Biochemist: The target is a bacterial hypoxanthine phosphoribosyltransferase, an enzyme that recycles purine bases into nucleotides. Its sequence is: MRAYKLLISEEKIASKVDDLARRIASGMGGSTTILVGLLTGSVVFLSDLMRRLNHHGMSPQIDFMIISSYKDSTDSPGEIEIVQNVRIDVKGKTVLLVDDIIDTGRTMSAARRLLYEKGASSVVICAFLDKPSRRKADIKPDYYGFAIDDQFVVGYGLDADNRYRGLPFIATLEE
The starting binder is a 63-residue miniprotein: RRRRDRDGDDDDAFDAALAADDAGNLLALLQWIKNNYGPDNPELYDEIDDMMDEFDEYYAARQ
Where does it sit?

Structural biologist: Two binder helices lie across the target. From helix 1, Leu26, Leu29, Leu30 and Ile33 cover a greasy patch centered on the target's Val43, with Leu39, Val44 and Phe64 around it, while Tyr37 reaches the target's Asp63. From helix 2, Glu47 pairs with the target's Arg165, Glu54 hydrogen-bonds to the backbone of the 164–166 loop, and Tyr58 rests on Leu167 and Pro168. Keep in mind that the structures and binding effects we discuss are all computed predictions; none has been measured.

Biochemist: Start with the loop between the helices. What does p.Asn41Leu do to the strength of the complex?

Structural biologist: Nothing notable is predicted, so Asn41 stays. In the starting design, Asn41 packs against the target's Ile66. Leu41 rests on Val83 instead, and elsewhere Leu26 gains a contact with Ser47 while Ile33 loses one with Val43. One modest hydrophobic contact seems to have replaced another, which would fit the flat result.

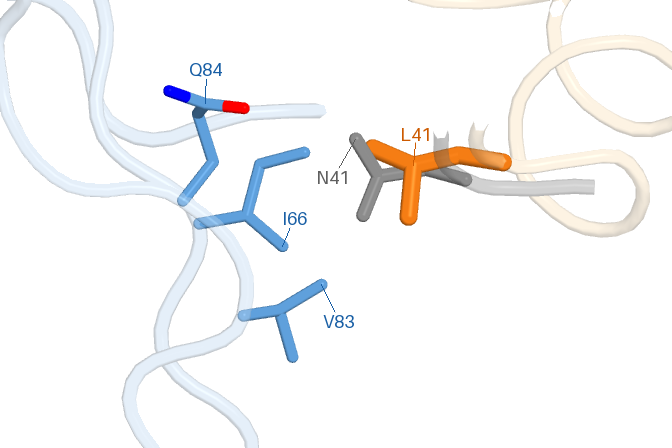
Close-up of p.Asn41Leu, with the old side chain in gray, the new one in orange and the target's Ile66, Val83 and Gln84 in blue. The close-ups each come from a single predicted structure, whose polar contacts are dashed; the description keeps to bonds found in a majority of the models.

Biochemist: Next, the start of helix 2. Briefly: p.Leu44His and binding?

Structural biologist: Impairs it, according to the prediction, so Leu44 is kept. Leu44 lies against the target's Leu39 and Thr40. With histidine there, the model finds no reliable bound arrangement, so there are no new contacts to read. A likely reason is that a polar ring is a poor substitute for a purely hydrocarbon side chain beside Leu39.

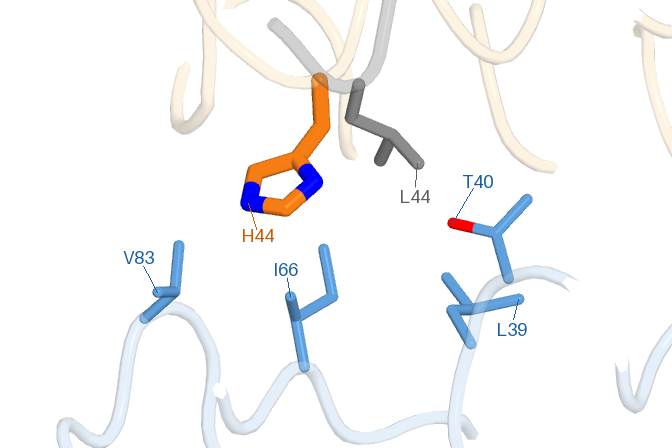
Close-up of p.Leu44His, with the target's Leu39, Thr40, Ile66 and Val83.

Biochemist: Now the middle of the interface, on helix 1. Is the p.Ile33Asp variant predicted to be the better binder here?

Structural biologist: No, it is predicted to be far worse, and Ile33 remains. Ile33 packs on three hydrophobic target residues: Leu39, Val43 and Phe64. The aspartate variant has no bound arrangement the model can trust. The probable cause is a negative charge placed where the target offers only greasy surface.

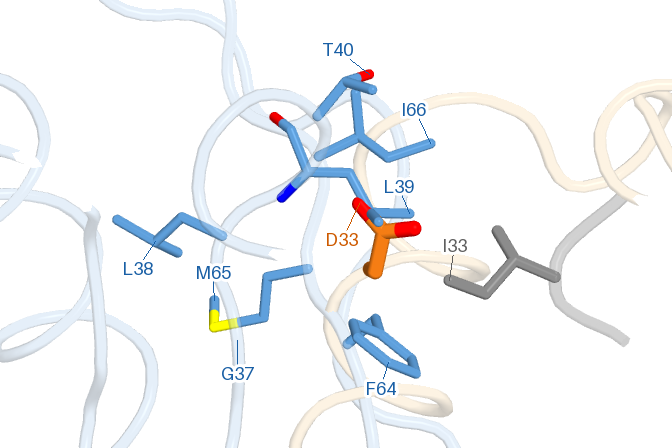
Close-up of p.Ile33Asp, the variant laid onto the earlier design's pose, with target residues including Leu39, Thr40, Phe64 and Ile66.

Biochemist: True or false: relative to the best design so far, p.Asp21Gly, near the start of helix 1, would favor binding to the target.

Structural biologist: False; binding is predicted to be essentially unaffected, and Asp21 stays. Asp21 makes only marginal contact with the target's Arg51. Gly21 has no side chain to offer, but its backbone hydrogen-bonds to that arginine, and Leu26 picks up a contact with Ser47. Since the aspartate was contributing little here, losing its side chain plausibly costs little.

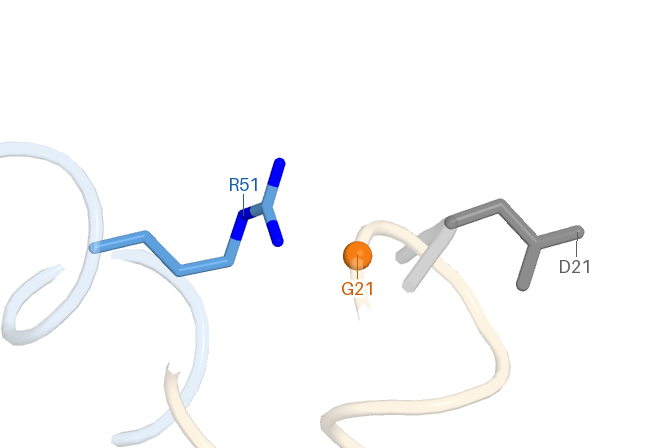
Close-up of p.Asp21Gly, with the target's Arg51.

Biochemist: Back to position 44. What does p.Leu44Tyr do to the strength of the complex?

Structural biologist: It weakens it, by prediction, so leucine holds its place. Leu44's contacts with the target's Leu39 and Thr40 are again the ones at stake, and again no dependable pose emerges for the variant. Tyrosine is more hydrophobic than histidine, but it is bulkier than leucine and carries a polar hydroxyl, either of which might be the problem.

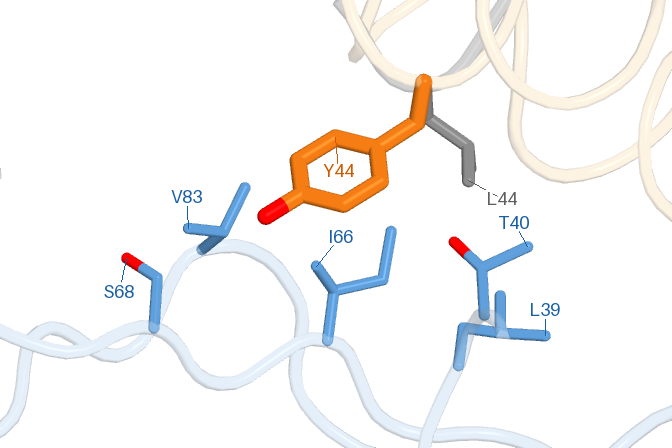
Close-up of p.Leu44Tyr, with the target's Leu39, Thr40, Ile66, Ser68 and Val83.

Biochemist: Toward the end of helix 2, then. Briefly: p.Tyr58Trp and binding?

Structural biologist: No real effect is predicted, and Tyr58 stays. Tyr58 packs on the target's Leu167 and Pro168. Trp58 keeps both and adds Phe169. Leu26 also gains Ser47, while Glu54 loses its packing on Gly166. One large aromatic ring appears able to stand in for another on this surface.

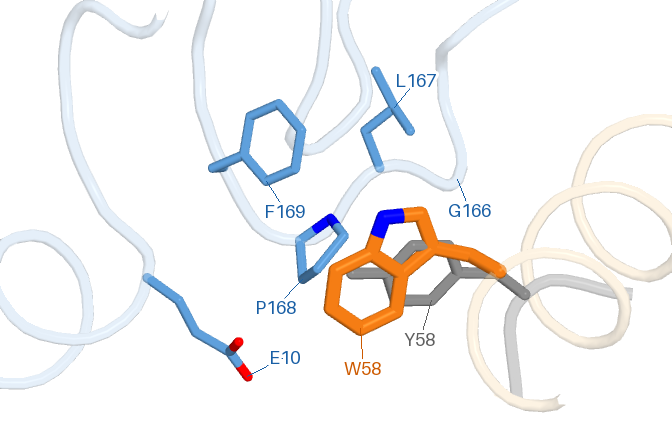
Close-up of p.Tyr58Trp, with the target's Glu10, Gly166, Leu167, Pro168 and Phe169.

Biochemist: Is the p.Leu44Arg variant predicted to be the better binder here?

Structural biologist: No, it is predicted to be worse, so Leu44 is retained. This time there is a pose to inspect: Arg44 leaves Leu39 and Thr40 and lies against the target's Ile66, while the binder's Asn36 gains a hydrogen bond to Arg87. Arginine's charge finds no acidic partner in these contacts. Histidine, tyrosine and arginine all bring a polar group to a spot where leucine has none, which may be what links the three results.

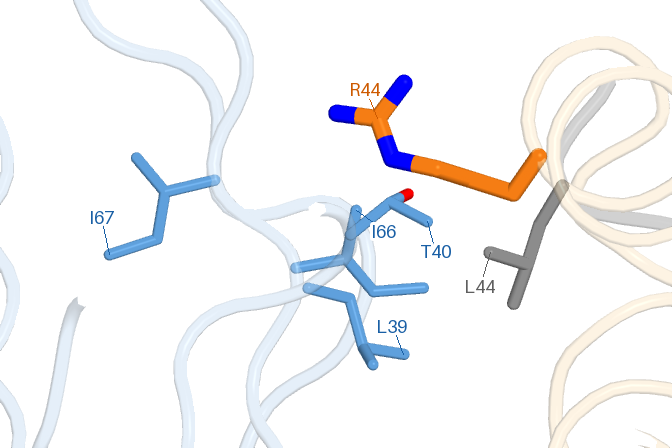
Close-up of p.Leu44Arg, with the target's Leu39, Thr40, Ile66 and Ile67.

Biochemist: True or false: relative to the best design so far, p.Asn41Lys in the loop would favor binding to the target.

Structural biologist: False; the predicted binding is about the same, and Asn41 is kept. Yet Lys41 makes more contacts than Asn41 did: it stays on the target's Ile66, adds Val83 and Gln84, and hydrogen-bonds to Gln84. Leu26 also gains packing and a backbone hydrogen bond at Ser47. Against that, Glu54 and Phe55 both lose packing on Gly166. Those losses may offset the gains, though the contacts alone can't settle it.

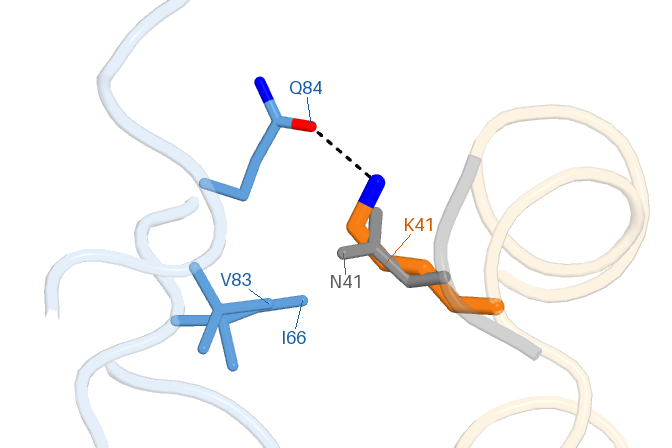
Close-up of p.Asn41Lys, with the target's Ile66, Val83 and Gln84.

Biochemist: Position 33 again, this time without a full negative charge. What does p.Ile33His do to the strength of the complex?

Structural biologist: It weakens it greatly in the prediction, and Ile33 stays. The isoleucine's contacts with the target's Leu39, Val43 and Phe64 have no trustworthy replacement, because the variant yields no reliable pose. Like aspartate, histidine is polar, so polarity itself, rather than negative charge alone, is the likely offense in this greasy pocket.

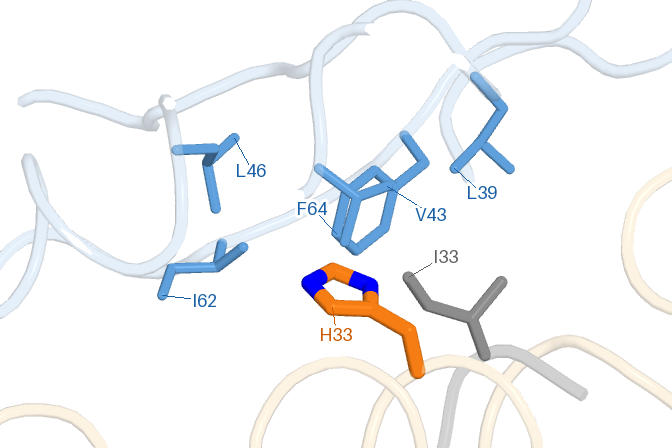
Close-up of p.Ile33His, the variant laid onto the earlier design's pose, with the target's Leu39, Val43, Leu46, Ile62 and Phe64.

Biochemist: Briefly: p.Ala20Gln, near the start of helix 1, and binding?

Structural biologist: No notable effect is predicted, so Ala20 remains. Before and after the swap, residue 20 does the same thing: its backbone hydrogen-bonds to the target's Arg51. The longer glutamine side chain adds no contact of its own, which fits the unchanged result.

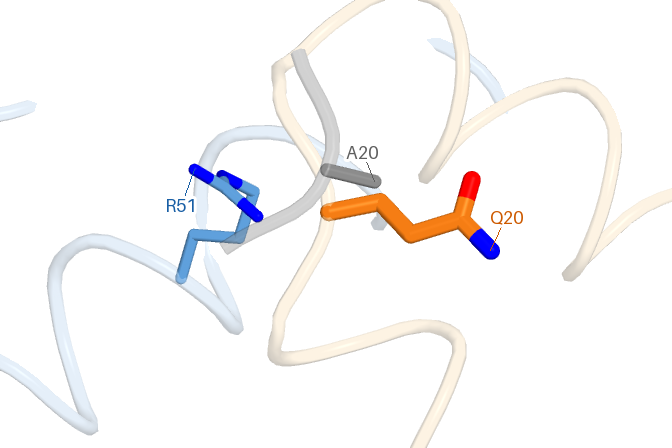
Close-up of p.Ala20Gln, with the target's Arg51.

Biochemist: Two residues along is an acidic position. Is the p.Asp22Arg variant predicted to be the better binder here?

Structural biologist: Yes, it is predicted to be better, and the swap is carried forward. Asp22 has a mixed role: it forms a salt bridge with the target's Arg51 but sits close to Asp48, another negative charge. Arg22 gives up the Arg51 bridge and instead forms salt bridges with both Glu10 and Asp48. Trading a repulsion for two attractions is a reasonable explanation.

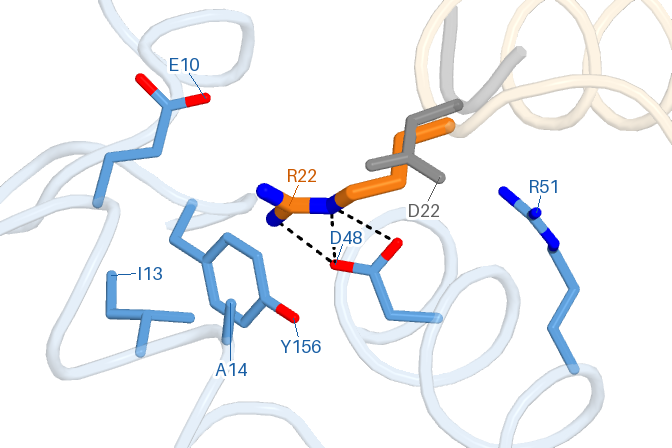
Close-up of p.Asp22Arg, with the target's Glu10, Ile13, Ala14, Asp48, Arg51 and Tyr156.

Biochemist: With Arg22 in place, go to the tail ahead of helix 1. True or false: relative to the best design so far, p.Arg6Phe would favor binding to the target.

Structural biologist: False; binding is predicted to be unaffected, and Arg6 stays. Neither Arg6 nor Phe6 holds any steady contact with the target. Small differences appear elsewhere: Arg22 packs on Asp48, Leu26 gains a backbone hydrogen bond to Ser47, and Leu29 reaches Phe64. They bring no notable predicted benefit, and a residue this detached would be expected to matter little.

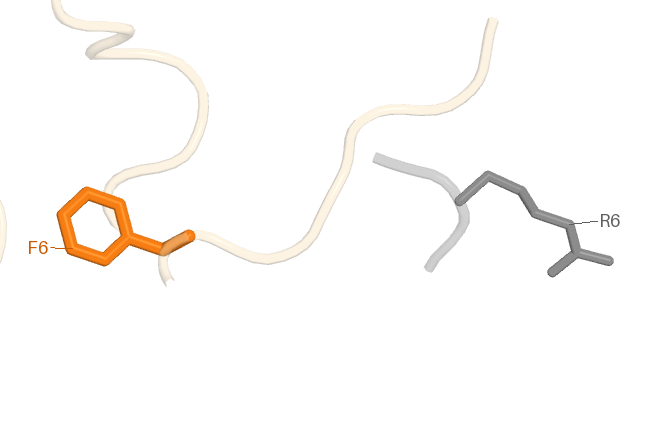
Close-up of p.Arg6Phe, the old binder laid onto the new pose, with no target residue close enough to be drawn.

Biochemist: The loop once more. What does p.Asn41His do to the strength of the complex?

Structural biologist: It strengthens it, by prediction, so His41 joins Arg22 in the best design so far. Where Asn41 only packs on the target's Ile66, His41 packs on Ile66 and Val83 and hydrogen-bonds to Gln84. Other contacts appear too: Asp21 pairs with Arg51, Asp40 with Arg87, and Tyr59 hydrogen-bonds to Glu10. A ring that can both pack and hydrogen-bond suits this mixed surface. Still, lysine made similar local contacts without a predicted gain. It was tried before Arg22 was present, so the two results aren't a clean comparison.

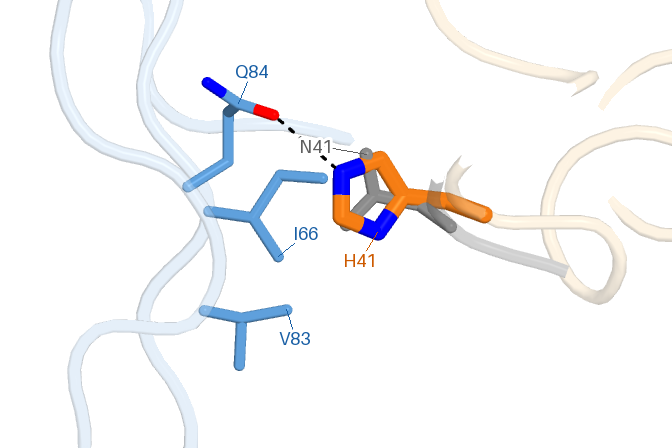
Close-up of p.Asn41His, with the target's Ile66, Val83 and Gln84.

Biochemist: Asp21 now has a salt bridge, so its swap is worth asking about again. Briefly: p.Asp21Gly and binding?

Structural biologist: No notable effect, the prediction says, and Asp21 stays. Here the swap removes the salt bridge with the target's Arg51 and leaves Gly21 with no steady contact. Arg22 does gain packing on Glu10. The Asp21 pairing therefore looks dispensable, perhaps because it is worth little to begin with.

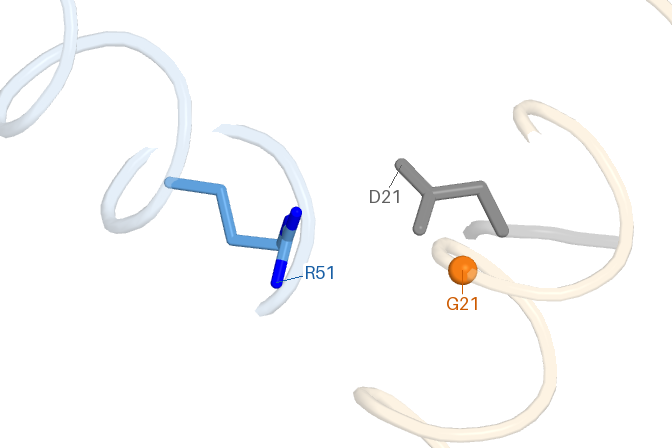
Close-up of p.Asp21Gly in the design carrying Arg22 and His41, with the target's Arg51.

Biochemist: And at the far end of helix 2, is the p.Tyr58Val variant predicted to be the better binder here?

Structural biologist: No, it is predicted to be worse, so Tyr58 is kept. In this background Tyr58 packs on the target's Pro168 and Phe169, whereas Val58 only grazes Gly166. The neighboring Tyr59 also loses its hydrogen bond to Glu10 and its packing on Pro168, although Met51 gains Thr40. Valine is probably too small to cover the surface that tyrosine, or the tryptophan tried earlier, can reach.

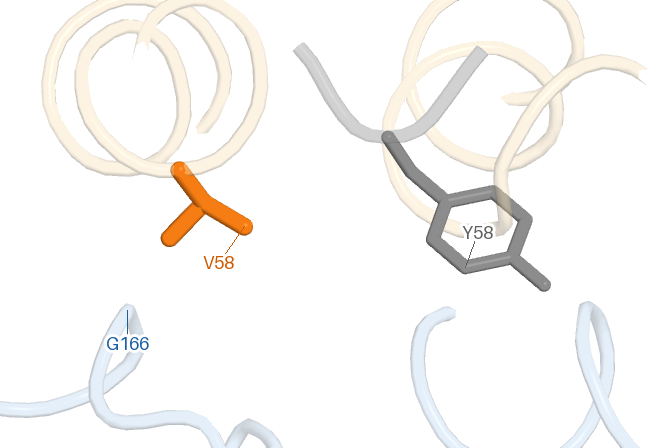
Close-up of p.Tyr58Val, the old binder laid onto the new pose, with the target's Gly166.

Biochemist: At the beginning of helix 1 is another acidic residue. True or false: relative to the best design so far, p.Asp10Ala would favor binding to the target.

Structural biologist: True, as predicted, and Ala10 is carried forward. The contacts don't explain it: neither Asp10 nor Ala10 holds a steady contact with the target, and no other contact changes. Any reason would have to lie outside the interface we can see.

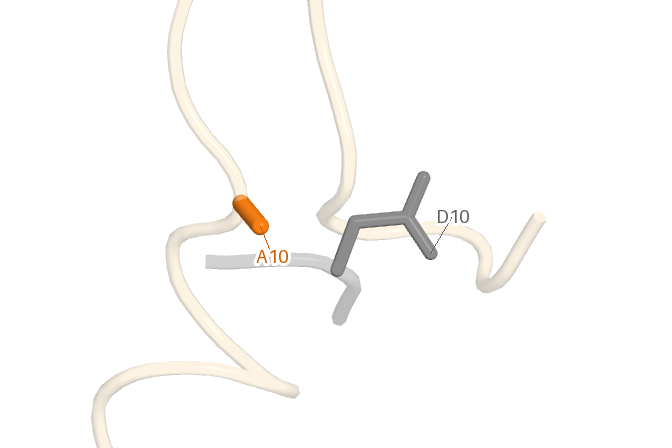
Close-up of p.Asp10Ala, the old binder laid onto the new pose, with no target residue close enough to be drawn.

Biochemist: Phe55 is on helix 2, beside Glu54. What does p.Phe55Thr do to the strength of the complex?

Structural biologist: It strengthens it in the prediction, so Thr55 is carried forward. Phe55 packed on the target's Val44, Arg165 and Gly166 in the starting design, but in the best design so far it only brushes Gly166. Thr55 hydrogen-bonds to the backbone of Gly166. Met51 gains Thr40 and Tyr59 packs on Glu10, while Arg22 loses packing on Asp48 and Asn25 loses its hydrogen bonds to Ser47. A small polar side chain may simply suit this exposed backbone better than a poorly engaged ring.

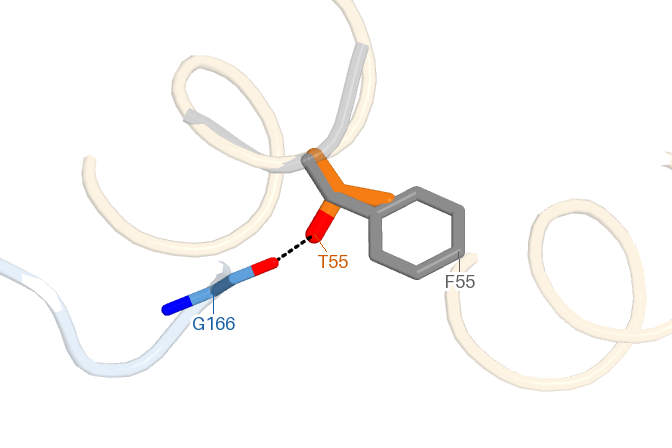
Close-up of p.Phe55Thr, with the target's Gly166.

Biochemist: Back in the greasy patch on helix 1, briefly: p.Leu26Arg and binding?

Structural biologist: Impairs it, by prediction, so Leu26 stays. Leu26 packs on the target's Val43, Val44 and Ser47, with a backbone hydrogen bond to Ser47. Arg26 loses Val43, though it hydrogen-bonds to Ser47 and pairs with Asp48. It also sits near Arg51, a like charge, and Arg22 loses its own bridge to Asp48. The new pairing seems to come at the expense of an existing one, as well as some hydrophobic contact.

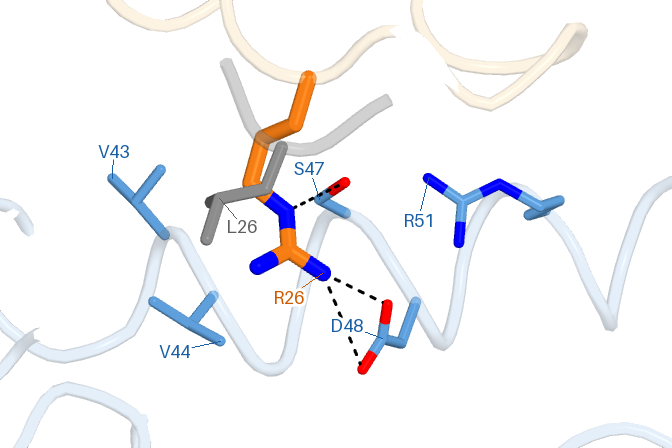
Close-up of p.Leu26Arg, with the target's Val43, Val44, Ser47, Asp48 and Arg51.

Biochemist: So which design comes out on top?

Structural biologist: The starting design plus p.Asp10Ala + p.Asp22Arg + p.Asn41His + p.Phe55Thr, which is predicted to bind far more strongly than the start. Its sequence is: RRRRDRDGDADDAFDAALAADRAGNLLALLQWIKNNYGPDHPELYDEIDDMMDETDEYYAARQ

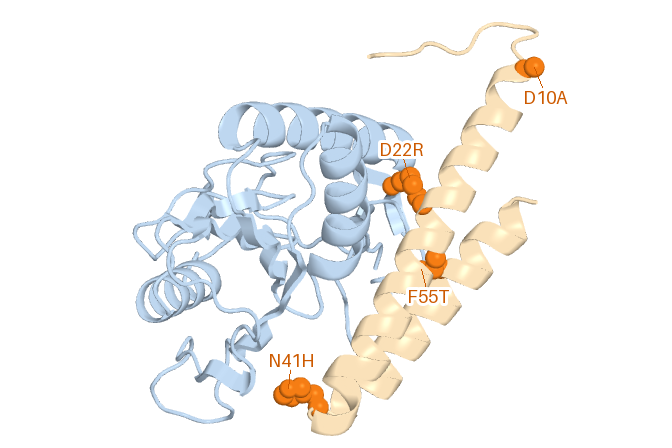
The whole final complex, with the target in pale blue, the binder in pale orange and the side chains that differ from the start as orange spheres.

Biochemist: What does this target want from a binder?

Structural biologist: First, the predictions favor a hydrophobic core on helix 1. Ile33 is the clearest case: against Leu39, Val43 and Phe64, both polar replacements are predicted to be very costly. Leu26 also favors staying greasy, although its arginine swap disturbed a neighboring salt bridge too. Leu29 and Leu30 serve the same patch but were never varied. On helix 2, Leu44 is best left as leucine, since histidine, tyrosine and arginine all lose.

Around that core, match the chemistry. Near the target's Glu10 and Asp48, position 22 favors a positive charge over a negative one. Position 58 favors a large aromatic against the 167–169 loop; valine falls short. Position 55 favors a small hydrogen-bonding side chain at Gly166's backbone. At position 41, histidine facing Ile66, Val83 and Gln84 is the only replacement with a predicted gain, but leucine and lysine were tried in a different background.

Biochemist: And what should a designer avoid?

Structural biologist: Avoid polar or charged groups in the greasy patch, and like charges facing each other. Don't judge a swap by counting contacts, either: Lys41 gained several without a predicted benefit, and Asp21 could lose a salt bridge without a notable predicted cost. Residues away from the target are harder to read. Changing Arg6 did nothing notable, while changing Asp10 helped in the prediction for reasons the interface doesn't reveal.